# Residue replacements in an antibody Fv against a putative zinc-binding protein

The target was a putative zinc-binding protein from an Omnitrophica bacterium.

Target sequence: MPIGNGETLIFTCAGASHVGQAANQAGVQLMHQQDGSLFCLAALTAEIPEKTARTRAAGVLVAIDGCEDHCCRRALERAGFVPSVHVVATDIGILKKPDKPHMGEDVHRIVQKVQAGLHALVR

Starting Fv, numbered sequentially along each chain: VH: QVHLQQSGAELLRPGTSVKMSCKASGYTFTLEVGGWTKQRPGHGLEWIGDILFNSGNTNYNEKFKGKATLTADKSSSTAYMQFSSLTSEDSAIYYCARMYLDPKTGESATYWGQGTSVTVSS VL: DIILTQDELSNPVTSGESVSISCRSSKSLVNSNGKTKLNWFLQRPGQSPQLLIYLASKRQSGVSDRFSGSGSGTDFTLEISRVKAEDVGVYYCQQTLEVPLTFGGGTKLEIK

Modelled complex:
């Protein structure tokens, strides 16, 4: 029975690389589009009780990683959480070191992939 | 219990447009998708497309791209489908279905509306 | 597009007997998380479809335990035990793995 209080929480890799920044900006855009709330990964690794409890109460967890290191996913798993949707920017062809910054288009592609994952969860 | 109420039957002329609605009553959910399906007599079920309620993100069956437009109004819990350039082949019963994810169990649930009959005649 | 094929039942079914309805997919319906994305619906005469089974084998809340689903990959079966008059209608399988979502052609259940 649905209870009406589960959240979709979005966690991102916020590394300095192009793909790390694109992952973070995609999380911000998803929040603005009301696909979920961007949440602090560092709070989980620092073991902040209130943030950990809110993450445990969430209905859907989204992890957005920039590259194959999967830092966001690994951090979530070490904190005891399995993401419901996991998107990796390099898996969808976004370059770590592009010759020119194409941030807007790369962010859009990540956003679309997350949205497809959310559709697939319900289906 | 979730109840889906679809708008009433439509009798329309070729070349016009129609906008159908599907209102849900009951609980609100973390993640909700609204889908639309066409059924003509003697034909099976044909998926038209669906929409993520929160963001308005849509997916369409290619056959209905440009023909169907899906929208959602979160505040009224209502999904809409607009059909354009109607022909006699659009005469059918159109069902909405709402798909939900239960955040506690991770299980999904699907509910169907009663259908909207559309008849297109010259 | 993923094609789902359902066979017709040869004869009307005797009330109280069990029946099996098949659905075959043109490709595997197992997603990357190991979940099998197949649903079963019943459409009784004059009614809208009703979800019976999701994820190939899980019954939706409120559905009689006389209905069970099985199979994986490309071959699926819906079993109906102790068939009753209320089970008359058309049974559809549906895949939800890929857009466009697709349905089988339906299998009509009749009781003699």
């Amino acid at each position: 029975m649905p209870i009406g209080n589960g959240e979709t929480l979005i966690f991102t890799c916020a590394g300095a690389s192009h793909v790390g920044q694109a992952a973070n900006q995609a999380g911000v855009q998803l929040m603005h589009q009301q696909d979920g709330s961007l949440f602090c990964l560092a709070a989980l690794t620092a073991e902040i009780p209130e943030k950990t409890a809110r993450t445990r109460a969430a209905g859907v967890l989204v992890a957005i990683d920039g590259c194959e290191d999967h830092c966001c996913r690994r951090a979530l798993e070490r904190a005891g959480f399995v993401p419901s949707v996991h998107v990796v920017a390099t898996d969808i062809g976004i370059l770590k070191k592009p010759d020119k910054p194409h941030m807007g288009e790369d962010v859009h592609r990540i956003v679309q992939k997350v949205q497809a994952g959310l559709h697939a969860l319900v289906r | 219990q979730v109840h889906l109420q679809q708008s009433g039957a439509e009798l329309l002329r070729p070349g016009t447009s129609v906008k159908m609605s599907c209102k849900a009553s009951g609980y609100t959910f973390t993640l909700e998708v609204g889908g639309w399906t066409k059924q003509r007599p003697g034909h099976g079920l044909e998926w038209i497309g669906d929409i993520l309620f929160n963001s308005g993100n849509t997916n369409y069956n290619e056959k209905f791209k440009g023909k169907a437009t899906l929208t959602a109004d979160k505040s009224s819990s209502t999904a809409y489908m607009q059909f354009s350039s109607l022909t006699s082949e659009d005469s059918a019963i159109y069902y909405c279905a709402r798909m939900y994810l239960d955040p506690k169990t991770g299980e999904s649930a699907t509910y169907w509306g009663q259908g909207t009959s559309v008849t297109v005649s010259s | 597009d993923i094609i789902l094929t359902q066979d017709e039942l040869s004869n009307p079914v005797t009330s109280g007997e069990s029946v099996s309805i098949s659905c075959r997919s043109s490709k595997s319906l197992v997603n990357s998380n190991g979940k099998t994305k197949l649903n079963w619906f019943l459409q009784r005469p004059g009614q809208s479809p009703q979800l019976l089974i999701y994820l190939a084998s899980k019954r939706q809340s409120g559905v009689s335990d006389r209905f069970s689903g099985s199979g994986s990959g490309t071959d699926f079966t819906l079993e109906i035990s102790r068939v009753k008059a209320e089970d008359v209608g058309v049974y559809y399988c549906q895949q939800t793995l890929e857009v466009p979502l697709t349905f089988g052609g339906g299998t009509k259940l009749e009781i003699k």

All structures and binding effects described here were computed, not measured.

## 1. VH N54R, N57H and K104R

In CDR-H2, VH N54 only grazed target Q33 and Q34, while VH N57 hydrogen-bonded to target Q115 and H119. In CDR-H3, VH K104 lay against target I3. Together, the three replacements were predicted to boost binding, and the variant became the parent sequence.

VH R54 hydrogen-bonded to target T8 and the backbone of D35. VH H57 kept a bond to target H119 and rested along the helix at Q115, A116 and H119, whereas VH R104 made little contact. A closer CDR-H2 fit was a plausible explanation, although no single replacement could be credited.

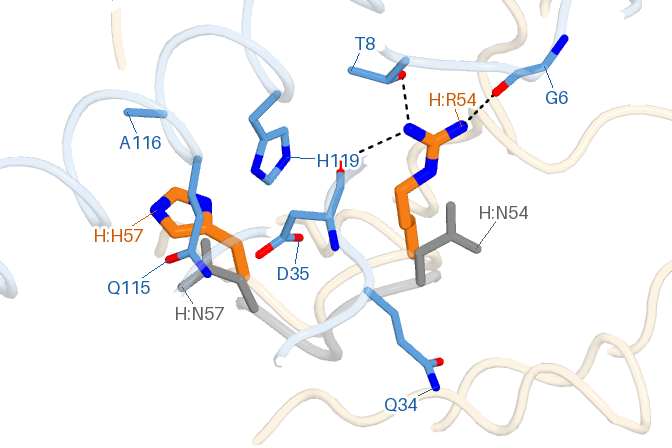
VH N57H and N54R, with old side chains in gray, new ones in orange and target residues, including T8, D35, Q115 and H119, in blue. Dashes in these pictures mark polar contacts in a single prediction; the text follows the consensus of the predictions, so the two can differ.

## 2. VH T30G

VH T30, in CDR-H1, made only marginal contact with target G6. Removing its side chain was expected to leave affinity about the same, so the parent sequence stayed. The glycine skimmed target G4 and N5, and the threonine had probably contributed little.

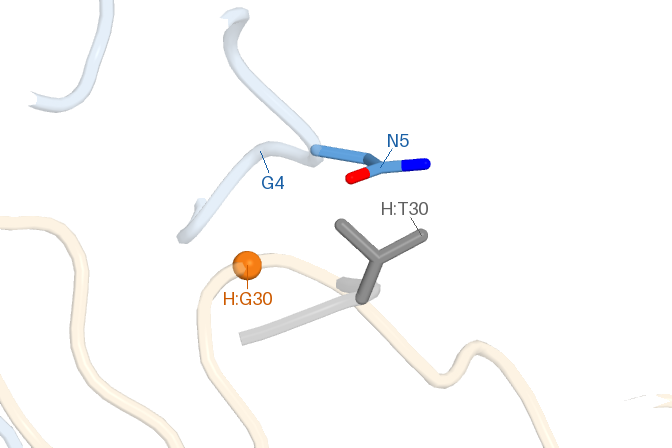
VH T30G near target G4 and N5, with the parent binder superimposed on the new pose.

## 3. VH M99E

VH M99, in CDR-H3, leaned against R123, the last residue of the target chain. Glutamate made no appreciable difference to predicted binding and was not kept. It only brushed target V122 and R123, forming no salt bridge. Simply placing an opposite charge near the arginine was apparently not enough.

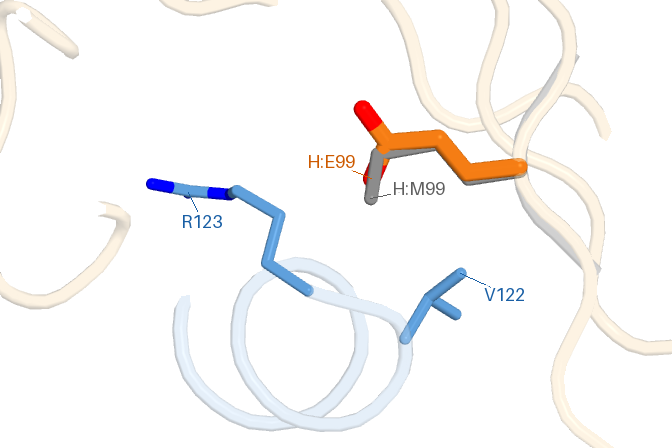
VH M99E beside target V122 and R123.

## 4. VH V33Q, D50Y and R54Y

VH V33 sat against target H119 and V122. VH D50, in CDR-H2, hydrogen-bonded to target H119 and formed a salt bridge with R123, and VH R54 engaged target T8 and D35. This variant was expected to be a much weaker binder and was discarded.

It could not be placed reliably on the target, so there were no new contacts to interpret. Exchanging a small, charge-paired aspartate for a bulky ring was a reasonable suspect, but the other replacements may have contributed.

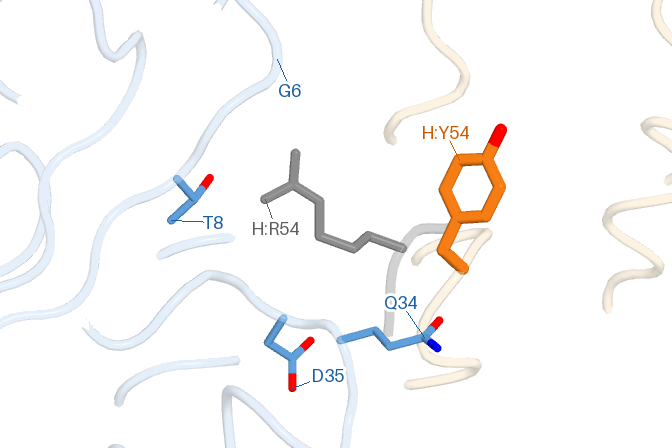
VH R54Y near target T8, Q34 and D35, with the variant superimposed on the parent's pose.

## 5. VL N33Q

In CDR-L1, VL N33 just reached target S84. Predicted affinity was essentially unchanged with glutamine, and the parent sequence was retained. The longer amide did hydrogen-bond to the backbone of target S84, but such a bond may do little more than replace one to water.

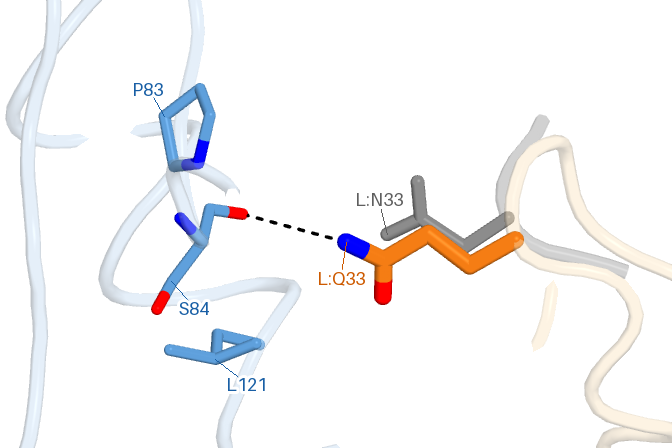
VL N33Q with target P83, S84 and L121.

## 6. VH F29R and D50W

VH F29, in CDR-H1, rested on target N5, while VH D50 held target H119 and R123. The pair was predicted to diminish binding sharply and was dropped.

No dependable binding mode emerged. Tryptophan could not supply the salt bridge and might have crowded the site. As in variant 4, this pointed toward VH D50 without isolating it.

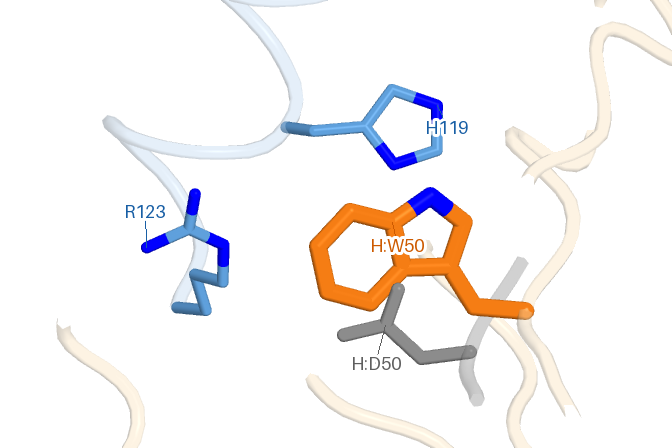
VH D50W with target H119 and R123.

## 7. VH R54N and Y100F

This variant restored asparagine in place of VH R54, which bonded to target T8 and D35, and removed the hydroxyl from VH Y100, which grazed target V122. It was expected to bind about as well as the parent sequence, which remained in place.

VH N54 made only faint contacts, and VH F100 had no persistent ones. The arginine's hydrogen bonds therefore seemed dispensable, cautioning against crediting them with the gain in variant 1.

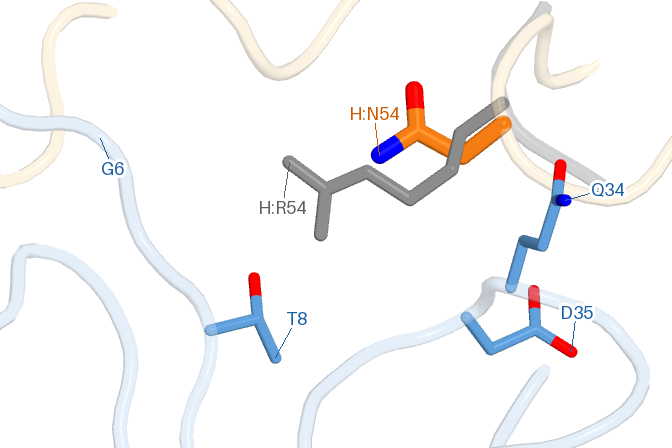
VH R54N near target T8, Q34 and D35.

## 8. VH L52K

VH L52, in CDR-H2, nestled against L118 and H119 on the target helix. Lysine was expected to reduce affinity greatly and was rejected. The modelled placement was too uncertain to read, but burying a charge where leucine had made a nonpolar contact would probably be costly.

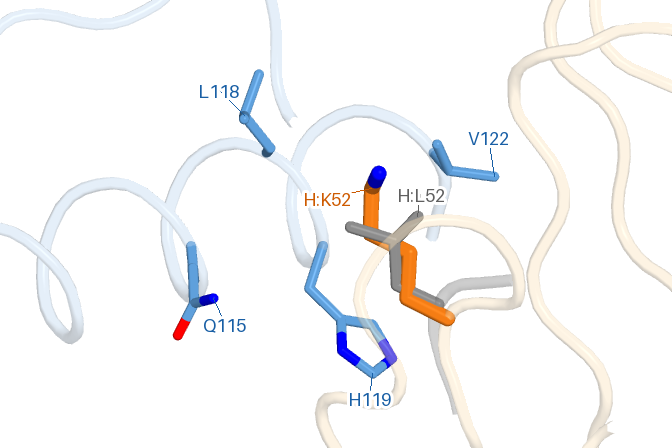
VH L52K with target Q115, L118, H119 and V122.

## 9. VH L31N

In CDR-H1, VH L31 made a hydrophobic contact with target V122. Predicted binding held roughly steady with asparagine, which was not carried forward.

The new side chain lay loosely by target G4 and N5. Some packing was lost, including that of VH V33 on target V122, but VH Y100 and the backbone of VH L101 gained contacts with that same valine. These adjustments may have offset one another.

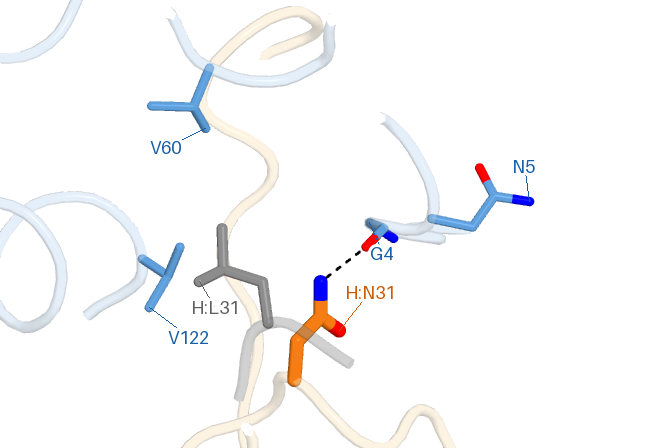
VH L31N with target G4, N5, V60 and V122.

## 10. VH E32V, R54L and Y100D

VH E32 and Y100 each made glancing contact with target V122, and VH R54 bonded to target T8 and D35. The combination was predicted to be about neutral for binding, leaving the parent sequence unchanged.

VH L54 still lay against target D35, without the hydrogen bonds. VH V32 remained marginal, and VH D100 found no lasting target partner. All three positions appeared tolerant, even of changes in charge.

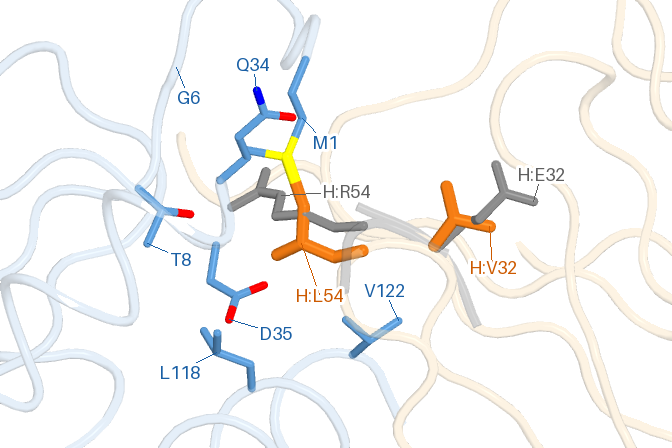
VH R54L and E32V with target T8, D35, L118 and V122.

## 11. VH L31M, S55N and L101I

VH L31 touched target V122, VH S55 skimmed target D35 and Q115, and VH L101 in CDR-H3 covered target L121 and V122. The variant was expected to be a weaker binder and was set aside.

VH M31 added contact with target L118, and VH N55 hydrogen-bonded to target D35. However, VH I101 no longer packed against target L121, nor VH H57 against target Q115. Those losses along the helix may have outweighed the additions, though the replacements' separate effects were unresolved.

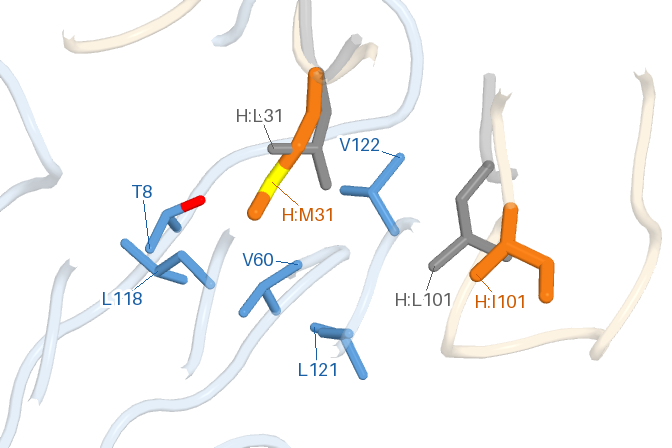
VH L31M and L101I with target L118, L121 and V122.

## 12. VL V99N

VL V99, in CDR-L3, was only lightly in contact with target R123. Asparagine was expected to enhance affinity, and this variant became the parent sequence.

VL N99 hydrogen-bonded to target R123, which also gained packing against VH D50 while losing a bond to VH N59. The likely benefit was that an amide oxygen could accept a hydrogen bond from the arginine, something valine's side chain could not do.

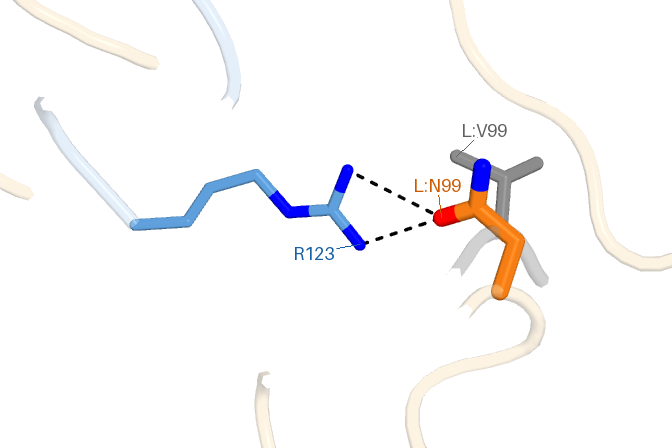
VL V99N beside target R123.

## 13. VH L52E

VH L52 still lay against target L118 and H119. Glutamate was predicted to diminish binding severely and was not adopted.

The Fv shifted, and VH E52 contacted target H119 but lost L118. VH R54 gained a salt bridge to target D35 while losing its bond to T8. Since lysine had also fared badly, the position probably required a nonpolar side chain and suited neither charge.

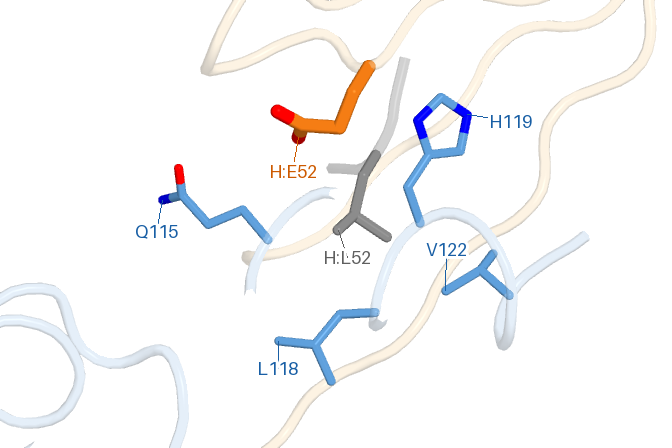
VH L52E with target Q115, L118, H119 and V122.

## 14. VH S55R

In the current parent sequence, VH S55 of CDR-H2 rested against target Q115. The replacement was expected to reduce affinity, so serine stayed.

Arginine preserved that contact, but VH L52 lost its packing with target L118, as did VH D50 with target R123. The larger side chain may have unsettled the loop, which would also be consistent with variant 11, where asparagine occupied this position.

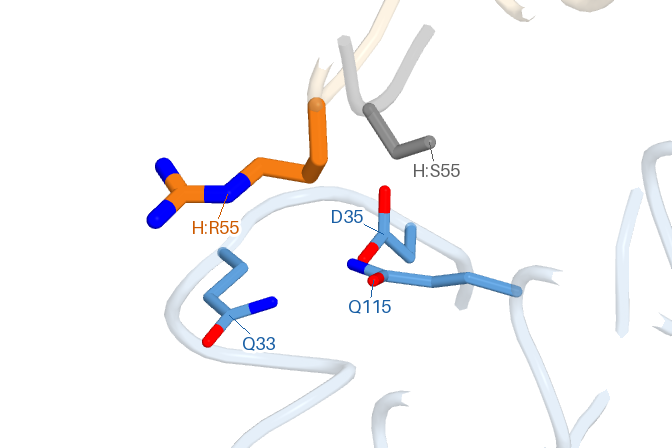
VH S55R near target Q33, D35 and Q115.

## 15. VH D102S and VL L101K

VH D102 had no persistent target contact, whereas VL L101 in CDR-L3 lay alongside target R123. A much weaker binder was predicted, and the parent sequence was kept.

The Fv moved, with VH S102 just brushing target G4. VL K101 still touched target R123, but that arginine lost its salt bridge to VH D50 and its packing with VH M99. The lysine's positive charge probably disturbed this site, although an effect of VH D102S on loop shape could not be excluded.

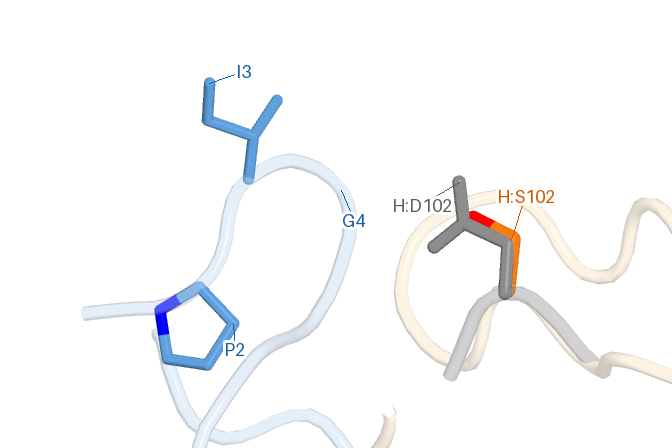
VH D102S near target P2, I3 and G4.

## 16. VH D50L, P103R and R104H

VH D50 engaged target H119 and R123. In CDR-H3, VH P103 sat on target G59 and V60, and VH R104 bonded to the backbone of target A57. These replacements were predicted to diminish binding greatly, and none was retained.

The Fv adopted a different pose, with VH L50 against target H32, VH R103 bonded to target N24 and C40, and VH H104 bonded to target K51. The new contacts likely reflected loss of the original fit once both the salt bridge and the loop-stiffening proline were gone.

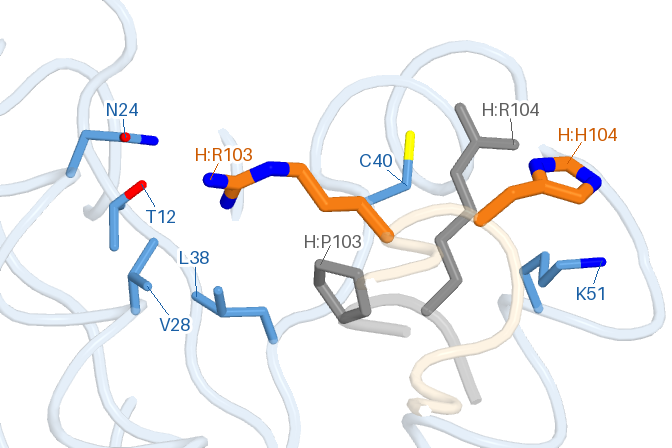
VH P103R and R104H with target N24, C40 and K51, with the parent binder superimposed on the new pose.

## 17. VH L101Y and A109V

Both positions lay in CDR-H3, where VH L101 covered target L121 and V122 and VH A109 had no lasting target contact. The variant was expected to be a stronger binder and became the parent sequence.

VH Y101 kept both helix contacts and also reached target V60 on a strand, while VH S108 gained a hydrogen bond to the backbone of target V122. The aromatic ring plausibly covered this hydrophobic patch more fully. VH V109 made no steady contact but could have helped by shaping the loop.

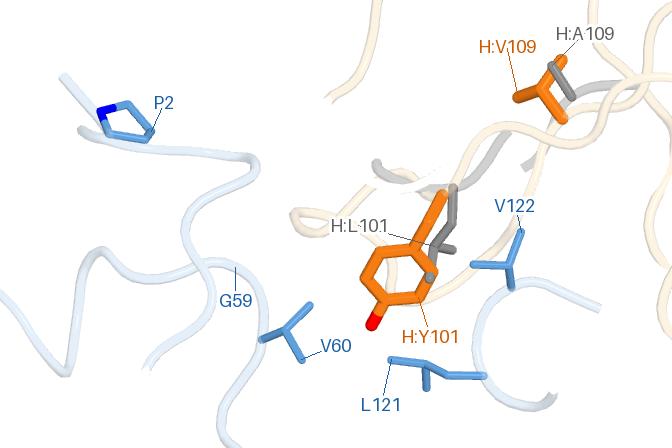
VH L101Y and A109V with target V60, L121 and V122.

## The final design and what the predictions favored

Variant 17 was the best overall and was expected to be a far stronger binder than the starting Fv, with a confidently modelled interface. It carried VH N54R, N57H, L101Y, K104R and A109V, plus VL V99N.

Final sequence: VH: QVHLQQSGAELLRPGTSVKMSCKASGYTFTLEVGGWTKQRPGHGLEWIGDILFRSGHTNYNEKFKGKATLTADKSSSTAYMQFSSLTSEDSAIYYCARMYYDPRTGESVTYWGQGTSVTVSS VL: DIILTQDELSNPVTSGESVSISCRSSKSLVNSNGKTKLNWFLQRPGQSPQLLIYLASKRQSGVSDRFSGSGSGTDFTLEISRVKAEDVGVYYCQQTLENPLTFGGGTKLEIK

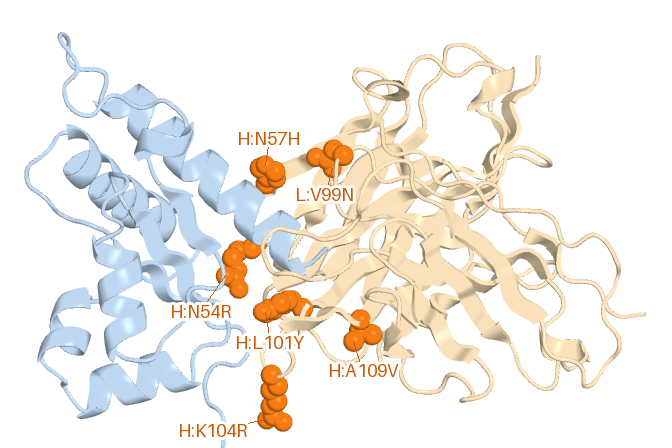
The final complex, with the target in pale blue, the Fv in pale orange and side chains that differ from the start as orange spheres.

The predictions favored a binder that enclosed the end of the target chain, from Q115 to R123. Target R123 was best served by an acid at VH 50, a hydrogen-bonding amide at VL 99 and nonpolar packing from VL L101. Along the helix, the preferred arrangement was leucine at VH 52 against target L118 and H119, with a small serine at VH 55. Histidine at VH 57 and tyrosine at VH 101 broadened the packing, the latter across target V60, L121 and V122, although each was introduced only alongside other replacements.

The predictions argued against either charge at VH 52 and against arginine at VH 55. Combined replacements also warned against losing VH D50 or placing lysine at VL 101. VH 30, 31, 32, 54, 99 and 100 and VL 33 could all change with little predicted effect, and an extra hydrogen bond at the margin did not by itself improve a design.